The target, a YjgF-like protein from Aspergillus: MPRATRTPVRAQNAPTPAPFLSQAIVVGDLIFCSGQLGVNPTTNQMVEGSIKERTKQIMLNLSAVLEAGGSSLRDAVKMNIYLANMDDFGAVNEVYDSFFEGARPARTCVAVKTLPKGSDVEIECIGAVTGVPKGASRL

The starting design, a 77-residue minibinder: MSEEEKEEFENYFKGFSEEDFKKLVEIVKNEPDDEKAIEKLKEALREILKDKDLDEQLINFKAREYLRVIREFLASQ

Predicted structure:
């Protein structure tokens, strides 16, 4: 039996990944995404404003990565949300939920001591691969 | 389309009025070019979702997602 193929994913419209990680890895019919911060992929800068703006950008970044791997936010199966302060739970939930229709993915949300770049929110996810990878190609 | 797939599609759009849902489906049905369909969907969604105070990034996201979902539905007819 050959080893399971692990396929790195690179979406053009998500932030450039650090050299020590992939944006996501596809194995079988699952895609495992690295955590995203609220970084604008065009400017490579953390978006300003409230945590709502960073959450929106995170969800757009995850969407781009999932699509590059043949998935989508609609196909997400697990979302993990990491907050610097749980007082932001309501604001994050408002924006997060606006990206879903119908059944929502399974979820964990916890508070953490610190996040990279001094961010107040980070989100990672696992998705189901349901189609042809579309992030760098046509749908 | 299986009964489960039909229910999933209907549940996906249950937050829309029947009139608004039909408008979105008609746009997709009548416009085979994806990018033109997306622009027409964005125009419709700006009006349909105006009370949600969504910005252009989220409108664009929803237009692209709804295009995929509606094309899947129409292909299964």
């Amino acid at each position: 039996m050959p080893r399971a193929t692990r396929t790195p994913v690179r979406a053009q419209n998500a932030p450039t990944p650090a050299p020590f990680l992939s944006q996501a890895i596809v194995v079988g019919d699952l895609i495992f995404c690295s955590g995203q911060l609220g970084v604008n992929p065009t400017t490579n800068q953390m978006v300003e404003g409230s945590i709502k703006e960073r959450t929106k950008q995170i969800m757009l970044n995850l969407s781009a990565v999932l699509e590059a791997g043949g998935s989508s936010l609609r196909d997400a199966v697990k979302m993990n949300i990491y907050l610097a302060n749980m007082d932001d739970f309501g604001a994050v939930n408002e924006v997060y939920d606006s990206f879903f229709e119908g059944a929502r993915p399974a979820r964990t949300c916890v508070a953490v001591k610190t996040l990279p770049k001094g961010s107040d929110v980070e989100i990672e996810c696992i998705g189901a691969v349901t189609g042809v990878p579309k992030g760098a190609s046509r749908l | 389309m299986s009964e489960e797939e039909k229910e999933e599609f209907e549940n996906y759009f249950k937050g829309f009025s029947e009139e608004d849902f039909k408008k979105l489906v008609e746009i997709v049905k009548n416009e085979p070019d994806d990018e033109k369909a997306i622009e027409k969907l964005k125009e419709a969604l700006r009006e349909i979702l105006k009370d949600k105070d969504l910005d252009e990034q989220l409108i664009n996201f929803k237009a692209r997602e709804y295009l995929r979902v509606i094309r899947e539905f129409l292909a299964s007819q």

The site combined a hydrophobic patch, formed by target Leu60, Leu73 and Phe99, with a charged rim that included Lys56, Glu67, Arg74 and Glu101. The binder lay against it mainly through helix 4, with contributions from the preceding loop and helix 1. All structures and binding effects described here were computed, and none was measured. Each variant carried mutations in the binder and was compared with the incumbent, the best design up to that point.

Asn11→Lys with Asp34→Phe gave a much poorer predicted binder. In helix 1, Asn11 had grazed target Gly102 and Ala103, whereas the lysine made no lasting contact. The phenylalanine, in helix 3, only brushed target Arg138. These small changes did not explain so large a loss.

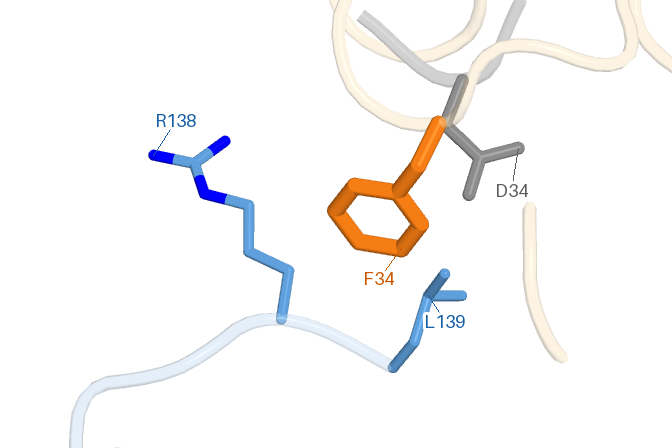
Asp34→Phe near target Arg138 and Leu139, with the old side chain gray, the new one orange and target residues blue. Each close-up shows one of several predicted models, with close polar atoms joined by dashes; a bond that most other predictions lack is treated as absent in the text.

Phe9→Ile left predicted binding essentially unchanged. Neither side chain at this helix 1 position held a contact with the target, so the interface had little to lose.

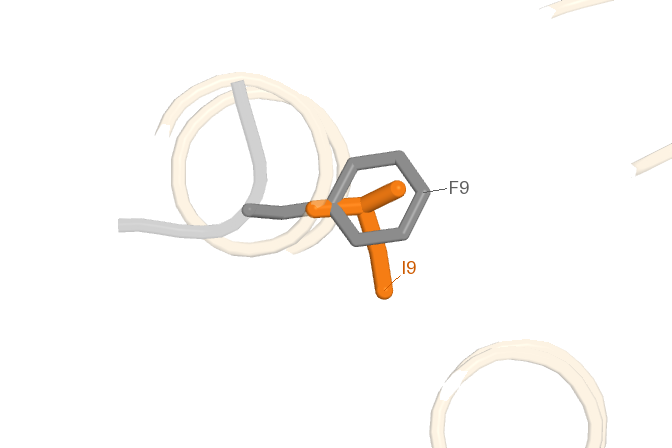
Phe9→Ile, with no target residue close enough to be drawn.

When Glu8→Asp was paired with Phe9→Ile, predicted affinity again stayed about level. Neither acid at position 8 engaged the target, and Ile9 merely skimmed target Arg74.

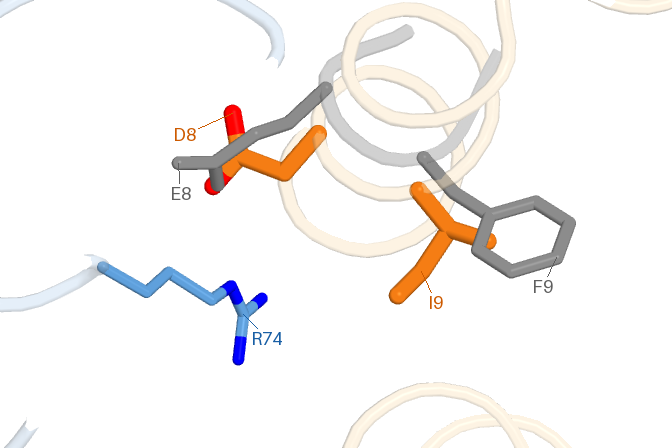
Glu8→Asp and Phe9→Ile beside target Arg74.

Lys62→Arg with Val69→Ala, both in helix 4, was about equal by the score. Like the lysine, the arginine hydrogen-bonded to the backbone of target Ser98 and formed a salt bridge with target Glu101, while the alanine still packed against target Arg74. The salt bridge to target Glu67 passed from binder Arg68 to Arg64. Both mutations preserved the old residues' contacts, which probably explained the tie.

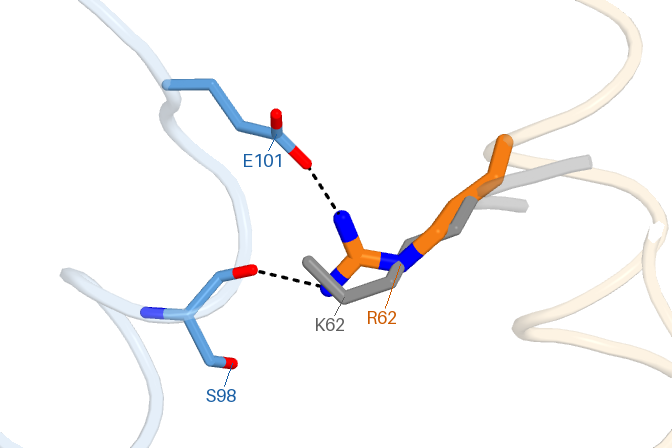
Lys62→Arg with target Ser98 and Glu101.

With Tyr66→Asp, predicted affinity decreased. This helix 4 tyrosine had packed against target Glu101 and hydrogen-bonded to it, and the aspartate did neither. The likely cost was the removal of a partner for Glu101 with nothing to replace it, perhaps compounded by a new negative charge nearby.

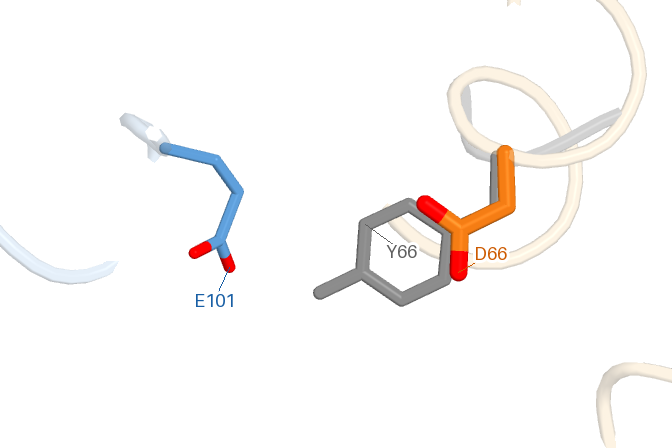
Tyr66→Asp near target Glu101.

Glu65→Arg was inferior by the score. The original glutamate, in helix 4, sat close to the like charge of target Glu67. The arginine instead formed a salt bridge with target Glu101 and a hydrogen bond to the backbone of target Phe99. Those contacts looked favorable and did not account for the result, although a positive charge near target Arg74 may have carried its own penalty.

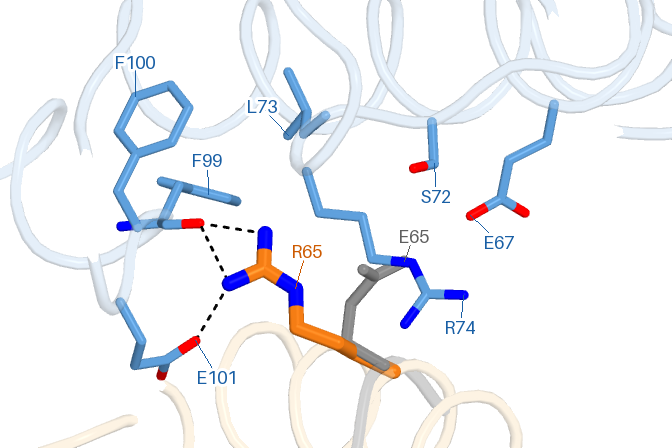
Glu65→Arg among target Glu67, Arg74, Phe99 and Glu101.

Tyr12→Trp and Gln57→Trp together reduced predicted binding sharply, and the binder could no longer be placed reliably. Tyr12, in helix 1, had rested on target Arg74 and Glu101. Gln57, in helix 4, had hydrogen-bonded to target Lys56 and packed against target Leu60. A bulky indole may not have fitted at one position or both.

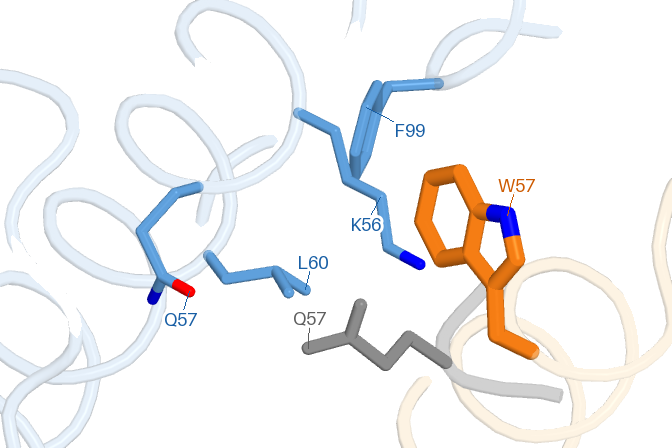
Gln57→Trp with target Lys56, Leu60 and Phe99.

The combination of Glu8→Asp, Leu58→Ile and Glu65→Met was a poorer predicted binder. Asp8 stayed out of contact, Ile58 in helix 4 added target Lys56 to the leucine's packing on Phe99, and Met65 lay against target Arg74 and Glu101. However, the binder shifted on the site. Despite some new contacts, its Phe61 left target Leu60 and its Tyr66 lost the hydrogen bond to target Glu101. The shift may have outweighed the gains, but no single mutation could be blamed.

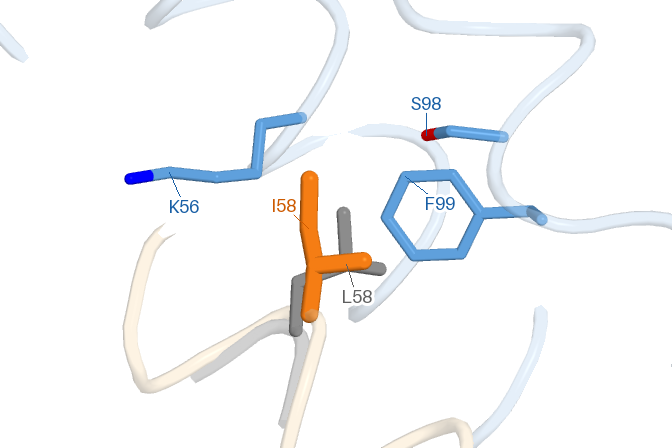
Leu58→Ile with target Lys56, Ser98 and Phe99.

With Asn11→Asp, Phe16→Tyr and Glu65→Met, predicted affinity increased, and this variant became the incumbent. Asp11 hydrogen-bonded to the backbone of target Ala103, which the asparagine had only grazed. Tyr16, in the loop after helix 1, came just within reach of target Glu101. Met65 lightly touched target Glu67, Ser72, Leu73 and Arg74, putting a neutral side chain where one acid had faced another. The new hydrogen bond and the relief of repulsion were both plausible contributors, though their shares could not be separated.

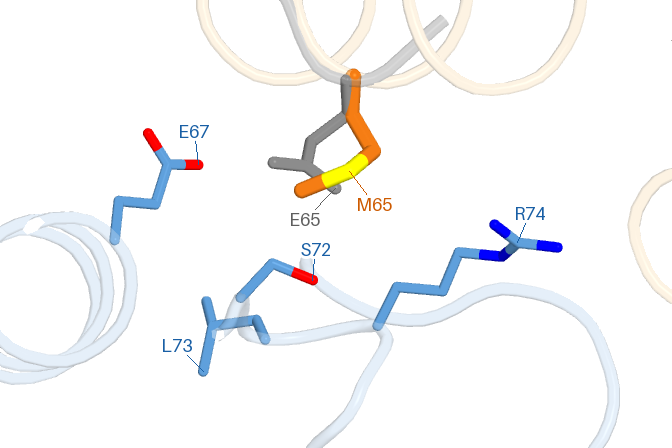
Glu65→Met with target Glu67, Ser72, Leu73 and Arg74.

Leu58→Ile with Phe73→Leu was far inferior by the score and yielded no dependable binding mode. Leu58 had packed against target Phe99, while binder Phe73, farther along helix 4, had made no sustained contact with the target. This pair alone could not show which mutation mattered.

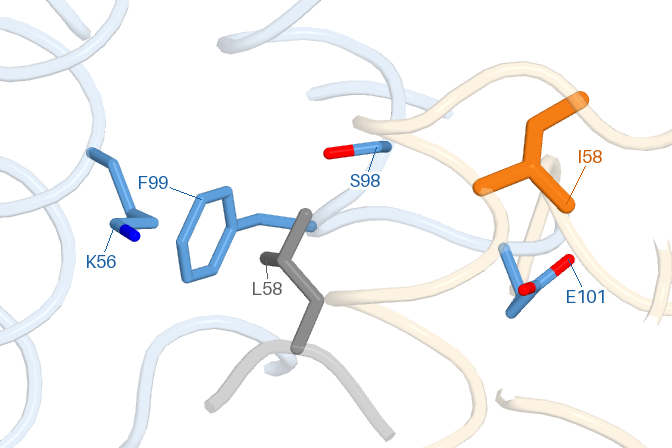
Leu58→Ile, overlaid on the earlier design's pose, with target Lys56, Ser98, Phe99 and Glu101.

Phe73→Leu by itself also greatly reduced predicted binding and left the placement uncertain, so it was sufficient to explain the previous loss. Interface contacts offered no reason. The ring may instead have supported the binder's own core and held helix 4 in position.

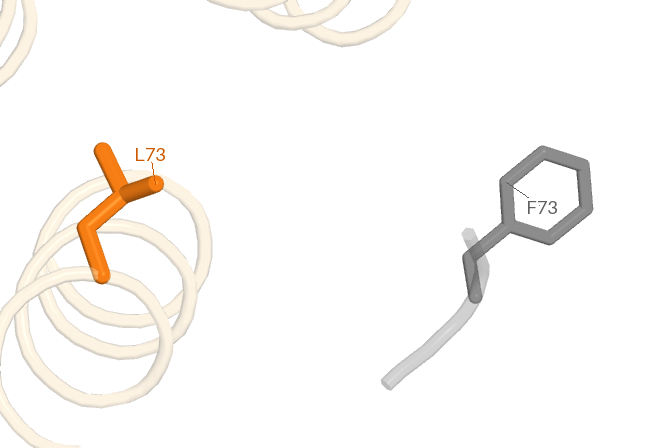
Phe73→Leu, overlaid on the earlier design's pose, with no target residue near enough to show.

Tyr12→Gln, Leu58→Tyr and Phe61→Gln made a far poorer predicted binder, with no well-defined complex. Tyr12 had covered target Arg74 and Glu101, Leu58 had met target Phe99, and Phe61 had occupied the hydrophobic patch. Trading two aromatic rings for polar amides while enlarging position 58 probably disrupted that packing, though the three effects were confounded.

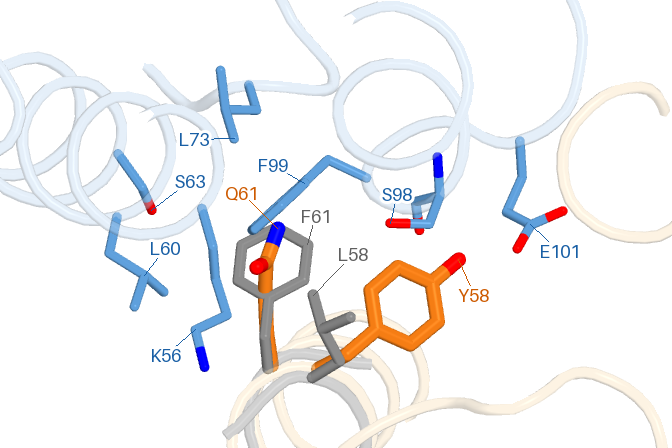
Phe61→Gln and Leu58→Tyr, overlaid on the earlier design's pose, with target Lys56, Leu60, Leu73 and Phe99.

On Lys62→Gln alone, predicted affinity decreased steeply, and no trustworthy pose emerged. Glutamine can donate a hydrogen bond, as the lysine had to the backbone of target Ser98, but cannot form a salt bridge with target Glu101. Since arginine had been tolerated here, positive charge appeared to be the requirement.

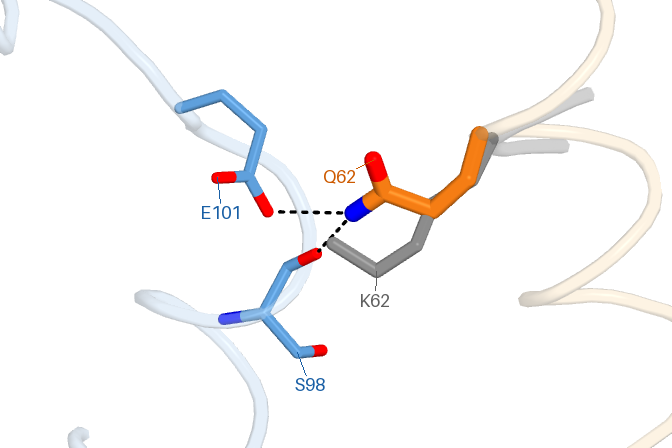
Lys62→Gln with target Ser98 and Glu101.

Leu58→Ile, now on its own, improved predicted binding and was carried forward. The isoleucine kept the packing on target Phe99 and added target Lys56, while binder Met65 settled against target Arg74. Its branched shape seemed to suit the space between the ring and the lysine's aliphatic stem. Both earlier variants containing it had lost, so a combination could evidently conceal a useful mutation.

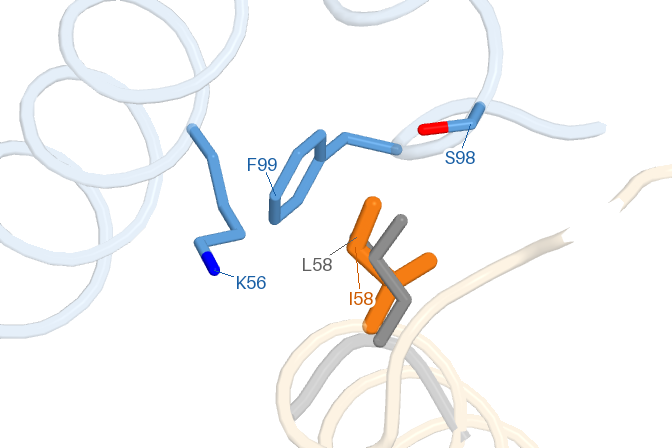
Leu58→Ile with target Lys56, Ser98 and Phe99.

Glu8→Asp with Phe9→Ile, repeated on this incumbent, made no appreciable difference to predicted affinity. The glutamate's faint contact with target Arg74 disappeared, and position 9 remained clear of the target.

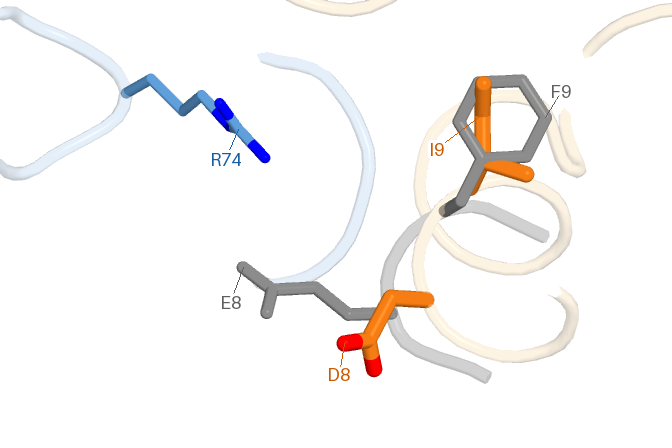
Glu8→Asp and Phe9→Ile near target Arg74.

For Leu54→Tyr with Asn60→Gln, predicted binding was greatly reduced. The tyrosine, in the loop before helix 4, packed against target Ser98, which the leucine had only brushed, and neither amide at binder position 60 engaged the target. Contacts were also gained elsewhere, so the interface did not explain the loss.

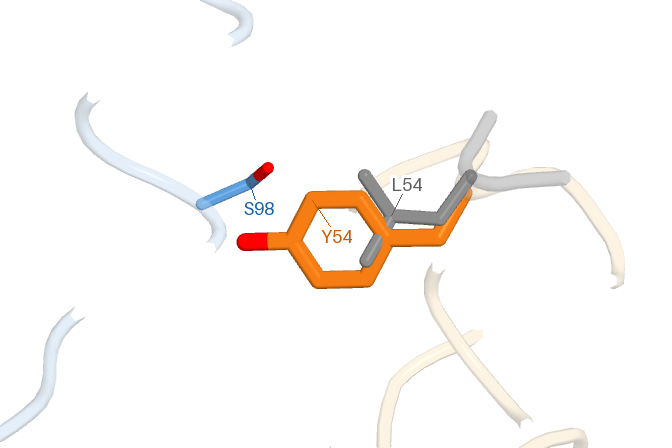
Leu54→Tyr beside target Ser98.

Asp11→Glu with Tyr16→Lys proved inferior by the score. Glu11 retained the hydrogen bond to the backbone of target Ala103 and packed against Gly102 and Ala103, while Lys16 formed a salt bridge with target Glu101. Again the added contacts were a poor guide. Restraining two long, flexible side chains may have cost more than it returned.

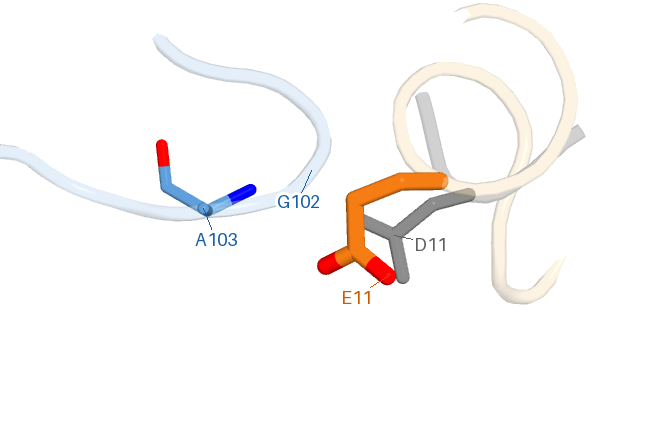
Asp11→Glu with target Gly102 and Ala103.

Tyr12→Phe and Asp55→Asn caused a large decrease in predicted affinity and left the binder without a settled position. Phenylalanine lacked the hydroxyl of the tyrosine that had lain on target Arg74 and Glu101. Asparagine lacked the charge with which Asp55, in the loop before helix 4, had formed a salt bridge to target Lys56, despite the nearby target Glu53. Either loss could have been responsible.

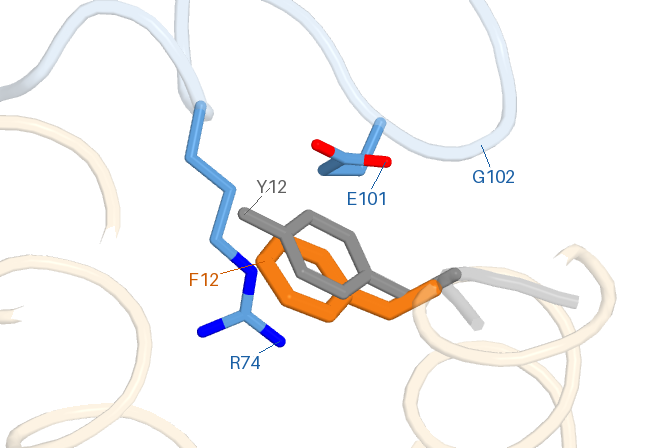
Tyr12→Phe with target Arg74, Glu101 and Gly102.

Glu8→Asp with Tyr66→Met was a better predicted binder and replaced the incumbent. Asp8 now formed a salt bridge with target Arg74, while binder Glu72 lost its own. Met66 gave up the tyrosine's contacts with target Glu101, but binder Tyr16 hydrogen-bonded to that residue, and binder Asp11 and Lys14 packed against target Gly102. Unlike Tyr66→Asp, this mutation added no negative charge and came with a substitute partner for Glu101, which may explain the contrast. Neither mutation could be credited alone, particularly as Asp8 had not formed this bridge in earlier variants.

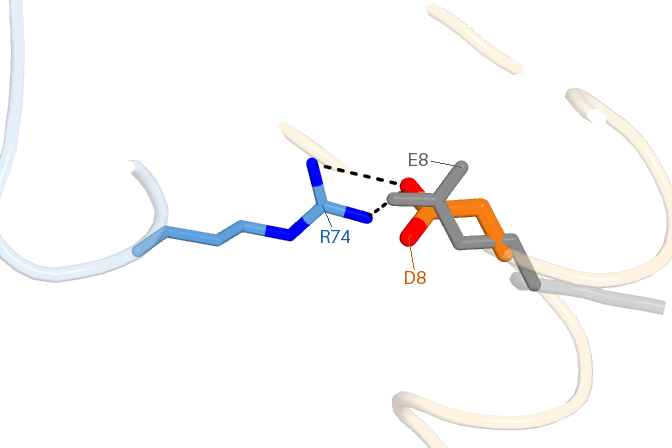
Glu8→Asp with target Arg74.

That variant was the best overall, far superior to the start by the score, and its interface was predicted with confidence. It carried Glu8→Asp, Asn11→Asp, Phe16→Tyr, Leu58→Ile, Glu65→Met and Tyr66→Met.

Its sequence was: MSEEEKEDFEDYFKGYSEEDFKKLVEIVKNEPDDEKAIEKLKEALREILKDKDLDEQIINFKARMMLRVIREFLASQ

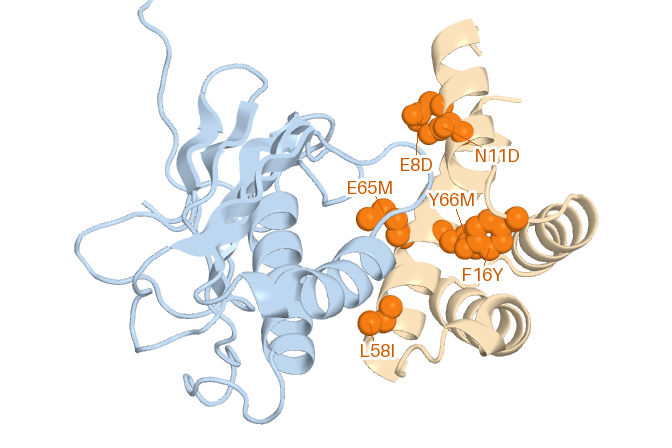
The whole final complex, with the target pale blue, the binder pale orange and side chains that differ from the start as orange spheres.

Taken together, the predictions favored hydrophobic packing at the center of the site, with binder Phe61 on target Leu73 and Phe99, and isoleucine at 58 between target Lys56 and Phe99. They favored a positive charge at binder position 62 for target Glu101 and the Ser98 backbone, and a neutral methionine at 65 against target Arg74. Around the edge, the best design placed Asp8 by target Arg74, Asp11 at the backbone of target Ala103, Tyr16 at target Glu101 and Arg68 by target Glu67. Binder Tyr12, on target Arg74 and Glu101, and Asp55 and Gln57, at target Lys56, looked worth keeping, although each was changed only alongside other mutations.

The clearest changes to avoid were neutralizing binder position 62, placing arginine at 65 or aspartate at 66, and shrinking binder Phe73 to leucine, even though it lay off the interface. Extra salt bridges or bulk did not reliably raise predicted affinity, and the predictions favored modest changes that preserved the central packing and its flanking charge pairs.